Engineer: How does a nanobody grip a surface where exposed aromatic rings and greasy patches lie among charges of both signs? That is the problem at this site on translation initiation factor 1A from Thermoproteota.

The target sequence is: MAKKKRRRRSYEESRELVLPGEGQVLCVVEEVIGADHVKVRCVDGATRVCRIPGKFRRRVWMNEGDVVLVVPWDFQPSKGDIVHRYSRDEVRKLIQQGLISQEFIESVGAF

The starting nanobody is: EVQLQASGGGLVQPGGSLRLSCAASGISVSDYVMSWYRQAPGKQREVVATIRDDGSTMYQDSVEGRFTISRDMAKNTVYLQMNSLKPEDTAVYFCNARFLDPFNDQYWGQGTQVTVSS

The two are predicted to dock like this:
């Protein structure tokens, strides 16, 4: 039990920037639809309705313009799950690495 | 230690049926996105069916209506009921568990061979 679980730490304890891996995509929150769902616009050009999984226990208040990491659903990629919300400092680092642009983020917030 | 033990493969005639089982330990199948993949010789591994943590199911077009993914929470086991089998379903089938977190954690079972031949 304990050995595998010890690799899972709180997001607050991790200092490493989470980068999008296989099956993950960076997105910007366009609209908060309800308690458990948001509409996002993603760097791959897709708009998705995303679920906030129940394991995201202390629901961080999501705002329009927030940058999030999304796992699109198999067979229904217009839907997805949110697995991470980036802080302002993390967003700056993503921009510095060329993974998302300030212009893209602002284009979502313009509406 | 997380283990996924797939079983239930075999040789079957076209039109026949098989049920694959994926017994999980070290995780609860209800917390994971559980999928069956298959890989035919010389082809890339492909997802065939998925049952999500909320219980919703999704299927590759070529198997929809013939295959059914399900889970038994008490036995911590995921199933793939395969009906109306065709020669093109011949492949090694794998069980996969993916945790929805930023670390992209997933686990694979050993493959079980399904052969559809007259």
């Amino acid at each position: 039990m304990a050995k595998k679980k010890r690799r899972r730490r709180s997001y607050e304890e991790s200092r490493e920037l989470v980068l999008p891996g296989e099956g993950q995509v960076l997105c910007v929150v366009e609209e908060v639809i309800g308690a458990d769902h948001v509409k996002v616009r993603c760097v791959d050009g897709a708009t998705r309705v995303c679920r906030i999984p129940g394991k995201f226990r202390r629901r961080v208040w999501m705002n329009e313009g927030d940058v999030v990491l999304v796992v699109p659903w198999d067979f229904q990629p217009s839907k997805g799950d949110i697995v991470h919300r980036y802080s302002r400092d993390e967003v700056r680092k993503l921009i510095q690495q060329g993974l998302i642009s300030q212009e893209f983020i602002e284009s979502v917030g313009a509406f | 230690e997380v283990q996924l033990q797939a079983s239930g493969g075999g040789l079957v005639q076209p039109g026949g049926s098989l049920r694959l089982s994926c017994a999980a330990s070290g995780i609860s199948v209800s917390d994971y996105v559980m999928s069956w993949y298959r890989q035919a010789p010389g082809k890339q591994r492909e997802v065939v069916a998925t049952i999500r943590d909320d219980g919703s199911t999704m299927y590759q077009d070529s198997v929809e209506g013939r295959f059914t993914i399900s889970r038994d929470m008490a036995k911590n086991t995921v199933y793939l009921q395969m009906n109306s089998l065709k020669p093109e379903d011949t492949a090694v089938y794998f069980c996969n568990a993916r945790f929805l977190d930023p670390f992209n954690d997933q686990y694979w079972g050993q493959g079980t061979q399904v052969t559809v031949s007259s």

Analyst: It has to cover the nonpolar parts without stranding a charge. All structures and outcomes here are computed, so a better design means a better predicted interface, with no affinity measured. Numbering runs sequentially along each chain, without an antibody scheme, and each mutant is compared with the parent sequence, the best design so far.

Engineer: Take D101V, in the binder's CDR3. The aspartate only grazes target Q24 and V83. What does valine do?

Analyst: The mutant scores far below the parent sequence, and the complex cannot be placed reliably. Such light contacts don't explain the loss. Aspartate may help shape the loop.

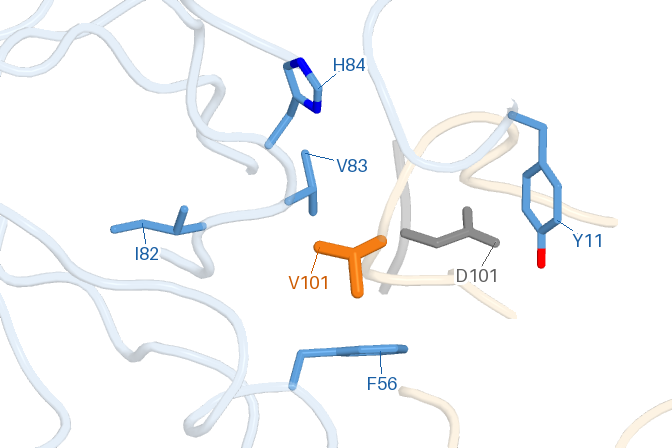
D101V beside target Y11, F56, I82, V83 and H84, with the old side chain gray, the new one orange and target residues blue. Throughout, dashed lines are the polar contacts of just the one model drawn; the discussion ignores those that don't recur across predictions.

Engineer: What about R52F in CDR2? The arginine lies against target W73 and forms a salt bridge with target D81, though it is also near the positive target R51.

Analyst: It falls far below the parent sequence, with no dependable binding geometry. Phenylalanine cannot pair with D81, which probably matters more than relieving any repulsion from R51.

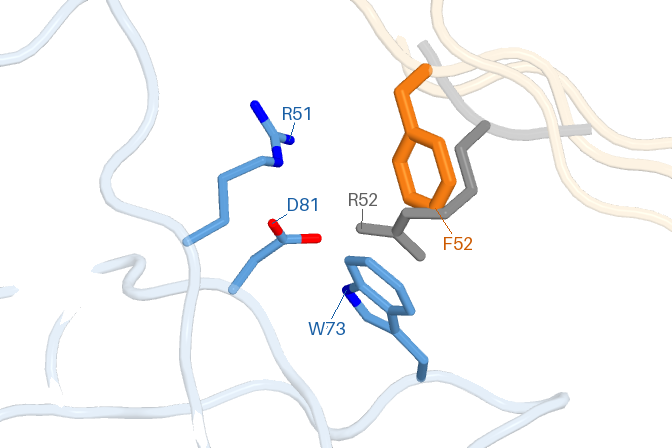
R52F with target R51, W73 and D81.

Engineer: And D31I with N104G? D31 in CDR1 has no consistent contact. N104 in CDR3 hydrogen-bonds to the backbone of target E22 and rests against target Q24.

Analyst: Together they score far below the parent sequence and leave the pose uncertain. Glycine removes the bonding amide and may loosen the loop, but D31I could share the blame.

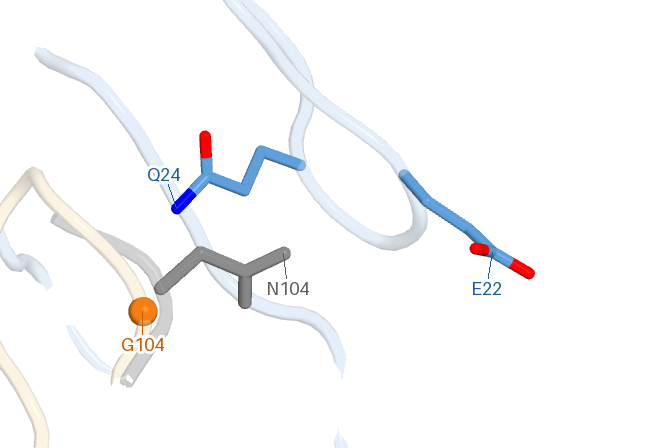
N104G with target E22 and Q24.

Engineer: How do R98K and F103Y fare, both in CDR3? R98 makes a salt bridge with target D74, while F103 has no regular partner.

Analyst: This mutant scores above the parent sequence and replaces it. K98 keeps no stable contact, Y103 brushes target V18, and binder N104 gains a hydrogen bond to target Q24. The loop may settle more favorably, though neither mutation can be credited alone. The D74 salt bridge appears dispensable.

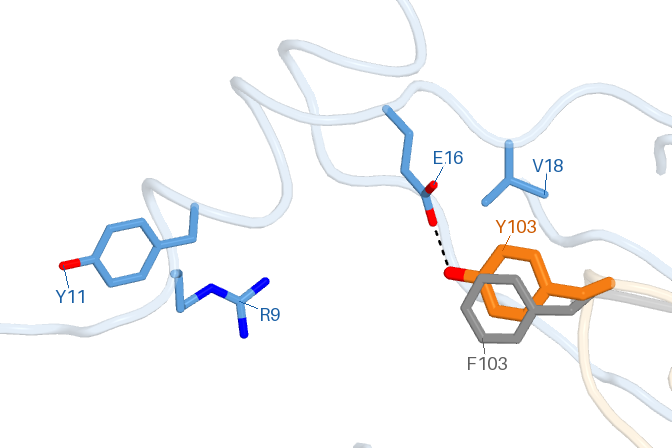
F103Y with target R9, Y11, E16 and V18.

Engineer: Suppose that tyrosine, with its light touch on target V18, becomes arginine in Y103R?

Analyst: The result is below the parent sequence. R103 finds no lasting contact. A ring plausibly suits the edge of this nonpolar patch better than a flexible, charged chain.

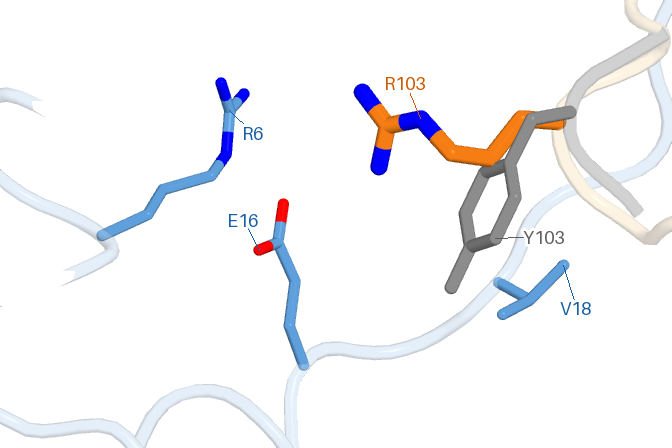
Y103R with target R6, E16 and V18.

Engineer: What do D31I and N104G do in the present parent sequence? D31 still has no fixed partner, and N104 now hydrogen-bonds to target Q24 as well as the E22 backbone.

Analyst: Again the pair scores far below, with no trustworthy pose. That fits N104 acting as a polar anchor, but the effects of the mutations remain entangled.

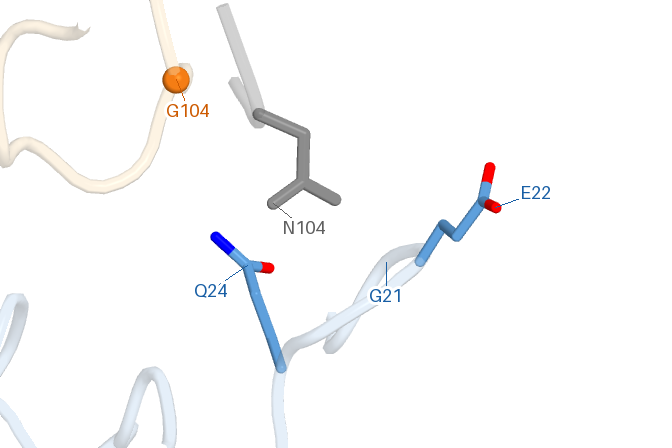
N104G with target G21, E22 and Q24.

Engineer: Consider M58F with Y103F. M58 in CDR2 sits against target W73 and F75, and Y103 skims target V18.

Analyst: That combination comes in below the parent sequence. F58 keeps both aromatic neighbors and reaches target Q76, while F103 only brushes target Q24. Flexible methionine may fit the rings better, or the tyrosine hydroxyl may be missed. The wider contact brings no net gain.

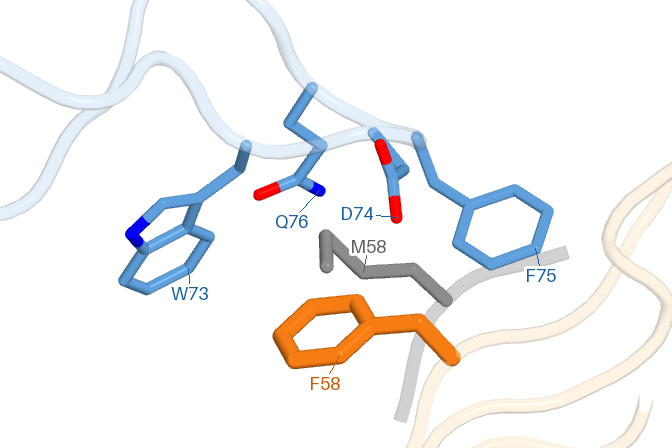
M58F with target W73, D74, F75 and Q76.

Engineer: What happens with F99N and D101Y in CDR3? F99 leans on target K55, and D101 lightly meets target Q24 and V83.

Analyst: The mutant scores far below the parent sequence, and its placement is unreliable. Asparagine offers little cover for the lysine's hydrocarbon stem. Valine at 101 also loses the pose, so removing the aspartate might be enough.

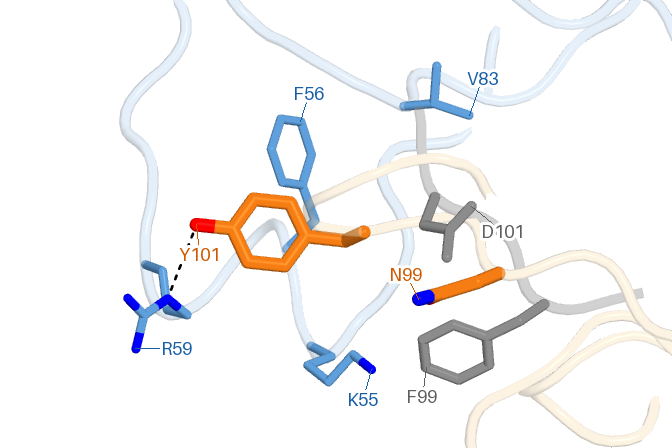
D101Y and F99N with target K55, F56, R59 and V83.

Engineer: And Y59F with P102I? Y59 in CDR2 just reaches target F75. P102 in CDR3 rests on target V18, and its backbone hydrogen-bonds to target Q24.

Analyst: These land far below the parent sequence, without a credible pose. Proline restricts the backbone and may hold the loop ready to bind, although the lost hydroxyl at 59 could also matter.

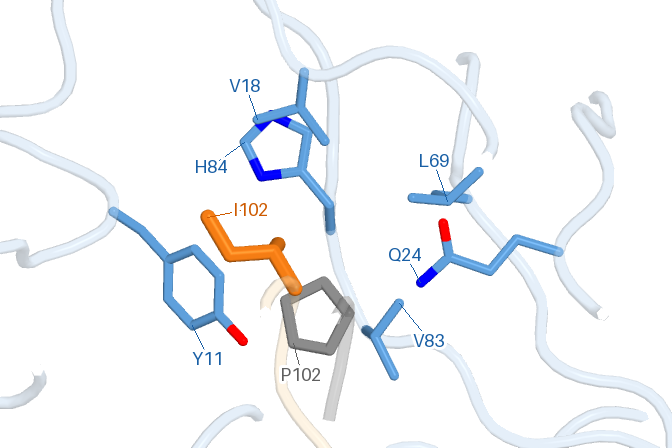
P102I with target Y11, V18, Q24, L69, V83 and H84.

Engineer: How about F99Y alone, at the ring that lies against target K55?

Analyst: It scores about level with the parent sequence, which stays. Tyrosine touches K55 more lightly. The ring seems to be an adequate substitute, with no evident benefit from its hydroxyl.

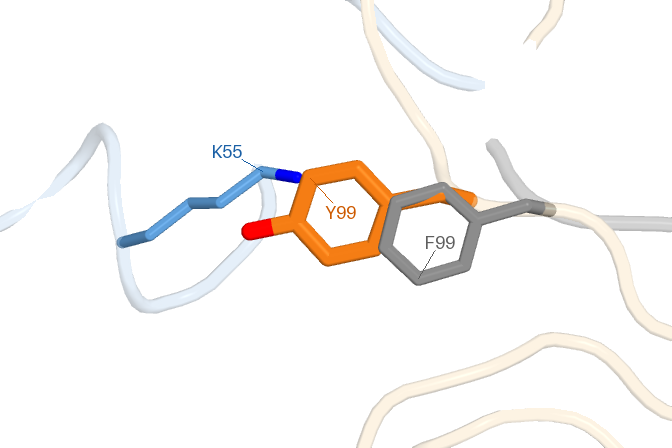
F99Y with target K55.

Engineer: V33I changes a CDR1 residue with no persistent target contact. Does that register?

Analyst: It scores above the parent sequence and is carried forward. I33 just reaches target D81, and binder L100 now packs against target V83. The extra carbon may fill space and support CDR3, so the benefit could be largely indirect.

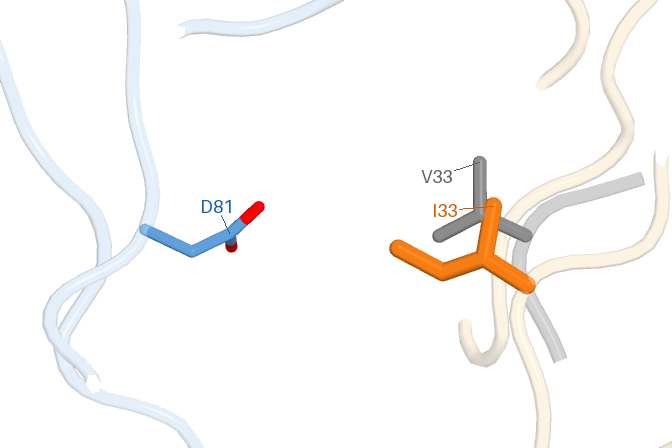
V33I with target D81.

Engineer: What of S56L in CDR2 with D105T in CDR3? Neither original residue touches the target consistently.

Analyst: The pair scores above the parent sequence and becomes the new one. L56 settles against target W73, while T105 remains without a regular contact. Leucine covering the indole ring is a plausible reason, but removing the charge at 105 may contribute.

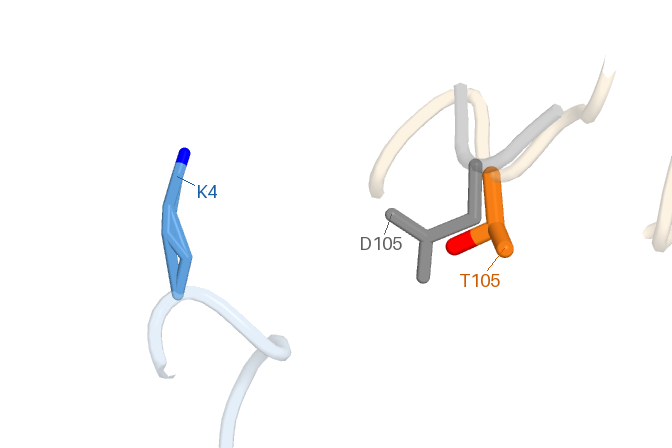
D105T with target K4.

Engineer: Take T50I with P102T. T50 in CDR2 grazes target D74 and F75. P102 lies against target V18 and H84 and keeps its backbone bond to Q24.

Analyst: This one scores below the parent sequence. I50 presses more closely on D74 and F75, and T102 retains the proline's contacts, so lost contacts don't explain it. Possibly the loop is less constrained, or isoleucine shields D74 from water without offering it a partner.

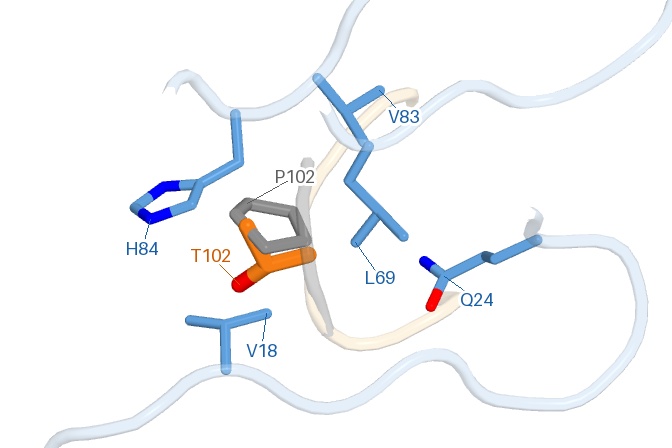
P102T with target V18, Q24, L69, V83 and H84.

Engineer: What about R52S with Y59Q? R52 still pairs with target D81 and lies on W73, near R51, while Y59 skims target F75.

Analyst: They rank below the parent sequence. S52 makes no sustained contact, Q59 still skims F75, and binder P102 loses target H84. As with phenylalanine at 52, the missing salt bridge is a likely cost, though Y59Q may play a part.

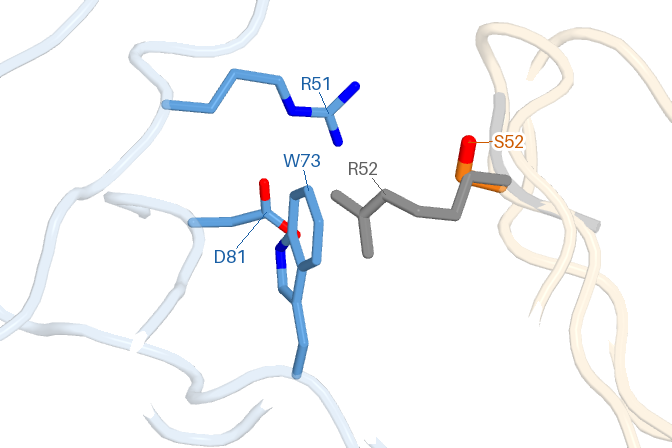
R52S with target R51, W73 and D81.

Engineer: And I33D with Y59L? I33 is in light contact with target D81, as Y59 is with target F75.

Analyst: The mutant drops far below the parent sequence. L59 keeps the light contact, but D33 puts a negative charge beside D81. Binder L100 loses both its backbone hydrogen bond to target K55 and its packing on V83. Repulsion that displaces CDR3 would fit, although I33D is not isolated here.

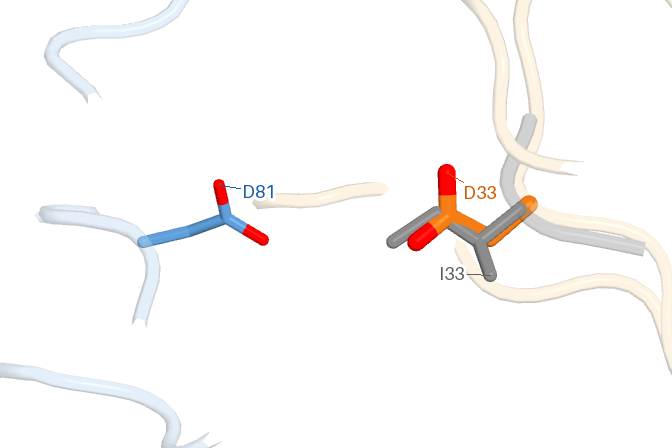
I33D with target D81.

Engineer: How does F99T with P102I do? F99 rests on target K55, and P102 meets target V18 and H84, with its backbone bonded to Q24.

Analyst: It scores far below the parent sequence. T99 loses K55, while I102 keeps the proline's contacts and adds target V83. Elsewhere, binder L100 loses its K55 bond and V83 contact, and binder N104 loses its bond to Q24. The loop probably shifts, with either mutation or both responsible.

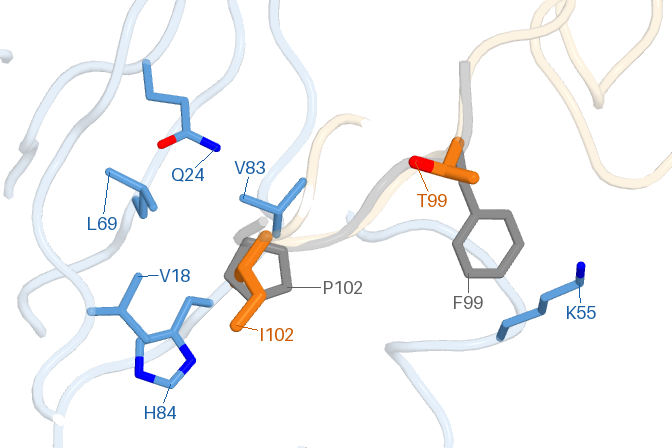
P102I and F99T with target V18, Q24, K55, L69, V83 and H84.

Engineer: Which design comes out best overall?

Analyst: The one carrying V33I, S56L, R98K, F103Y and D105T. It scores far above the starting nanobody, and its interface is predicted with confidence.

Its sequence is: EVQLQASGGGLVQPGGSLRLSCAASGISVSDYIMSWYRQAPGKQREVVATIRDDGLTMYQDSVEGRFTISRDMAKNTVYLQMNSLKPEDTAVYFCNAKFLDPYNTQYWGQGTQVTVSS

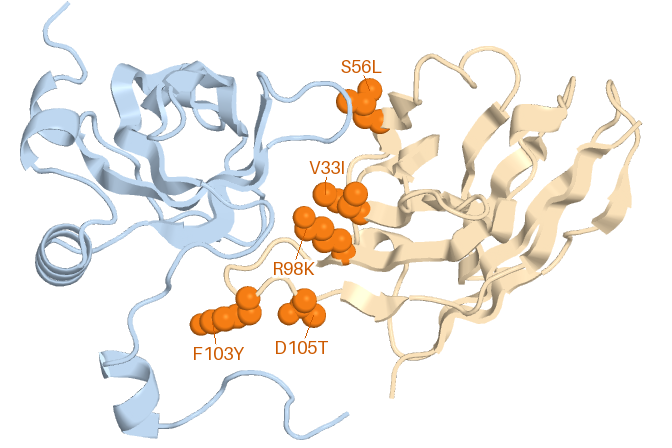
The whole final complex, with the target pale blue, the binder pale orange and side chains that differ from the start as orange spheres.

Engineer: So what does this target want from a binder?

Analyst: The predictions favor nonpolar cover for target W73 and F75, supplied by binder L56, M58 and framework V47, with Q60 also against F75. Beside that patch they favor complementary charges: binder R52 for target D81, and binder D53 for target R51. Isoleucine suits binder position 33, next to D81.

In CDR3, they favor an aromatic ring at 99 against target K55, and retain L100 against target D81 and V83, with its backbone bonded to K55. They favor aspartate at 101, proline at 102 against target V18 and H84, tyrosine over arginine at 103, and an amide at 104 for target E22 and Q24. The preferences at 102 and 104 rest on paired mutations and are less certain.

They argue against placing an acid beside target D81, giving up the binder's arginine at 52, or trading the residues that seem to shape CDR3 for greasier ones. Extra contact alone is a poor guide, since several mutants gain it and still score below the parent sequence.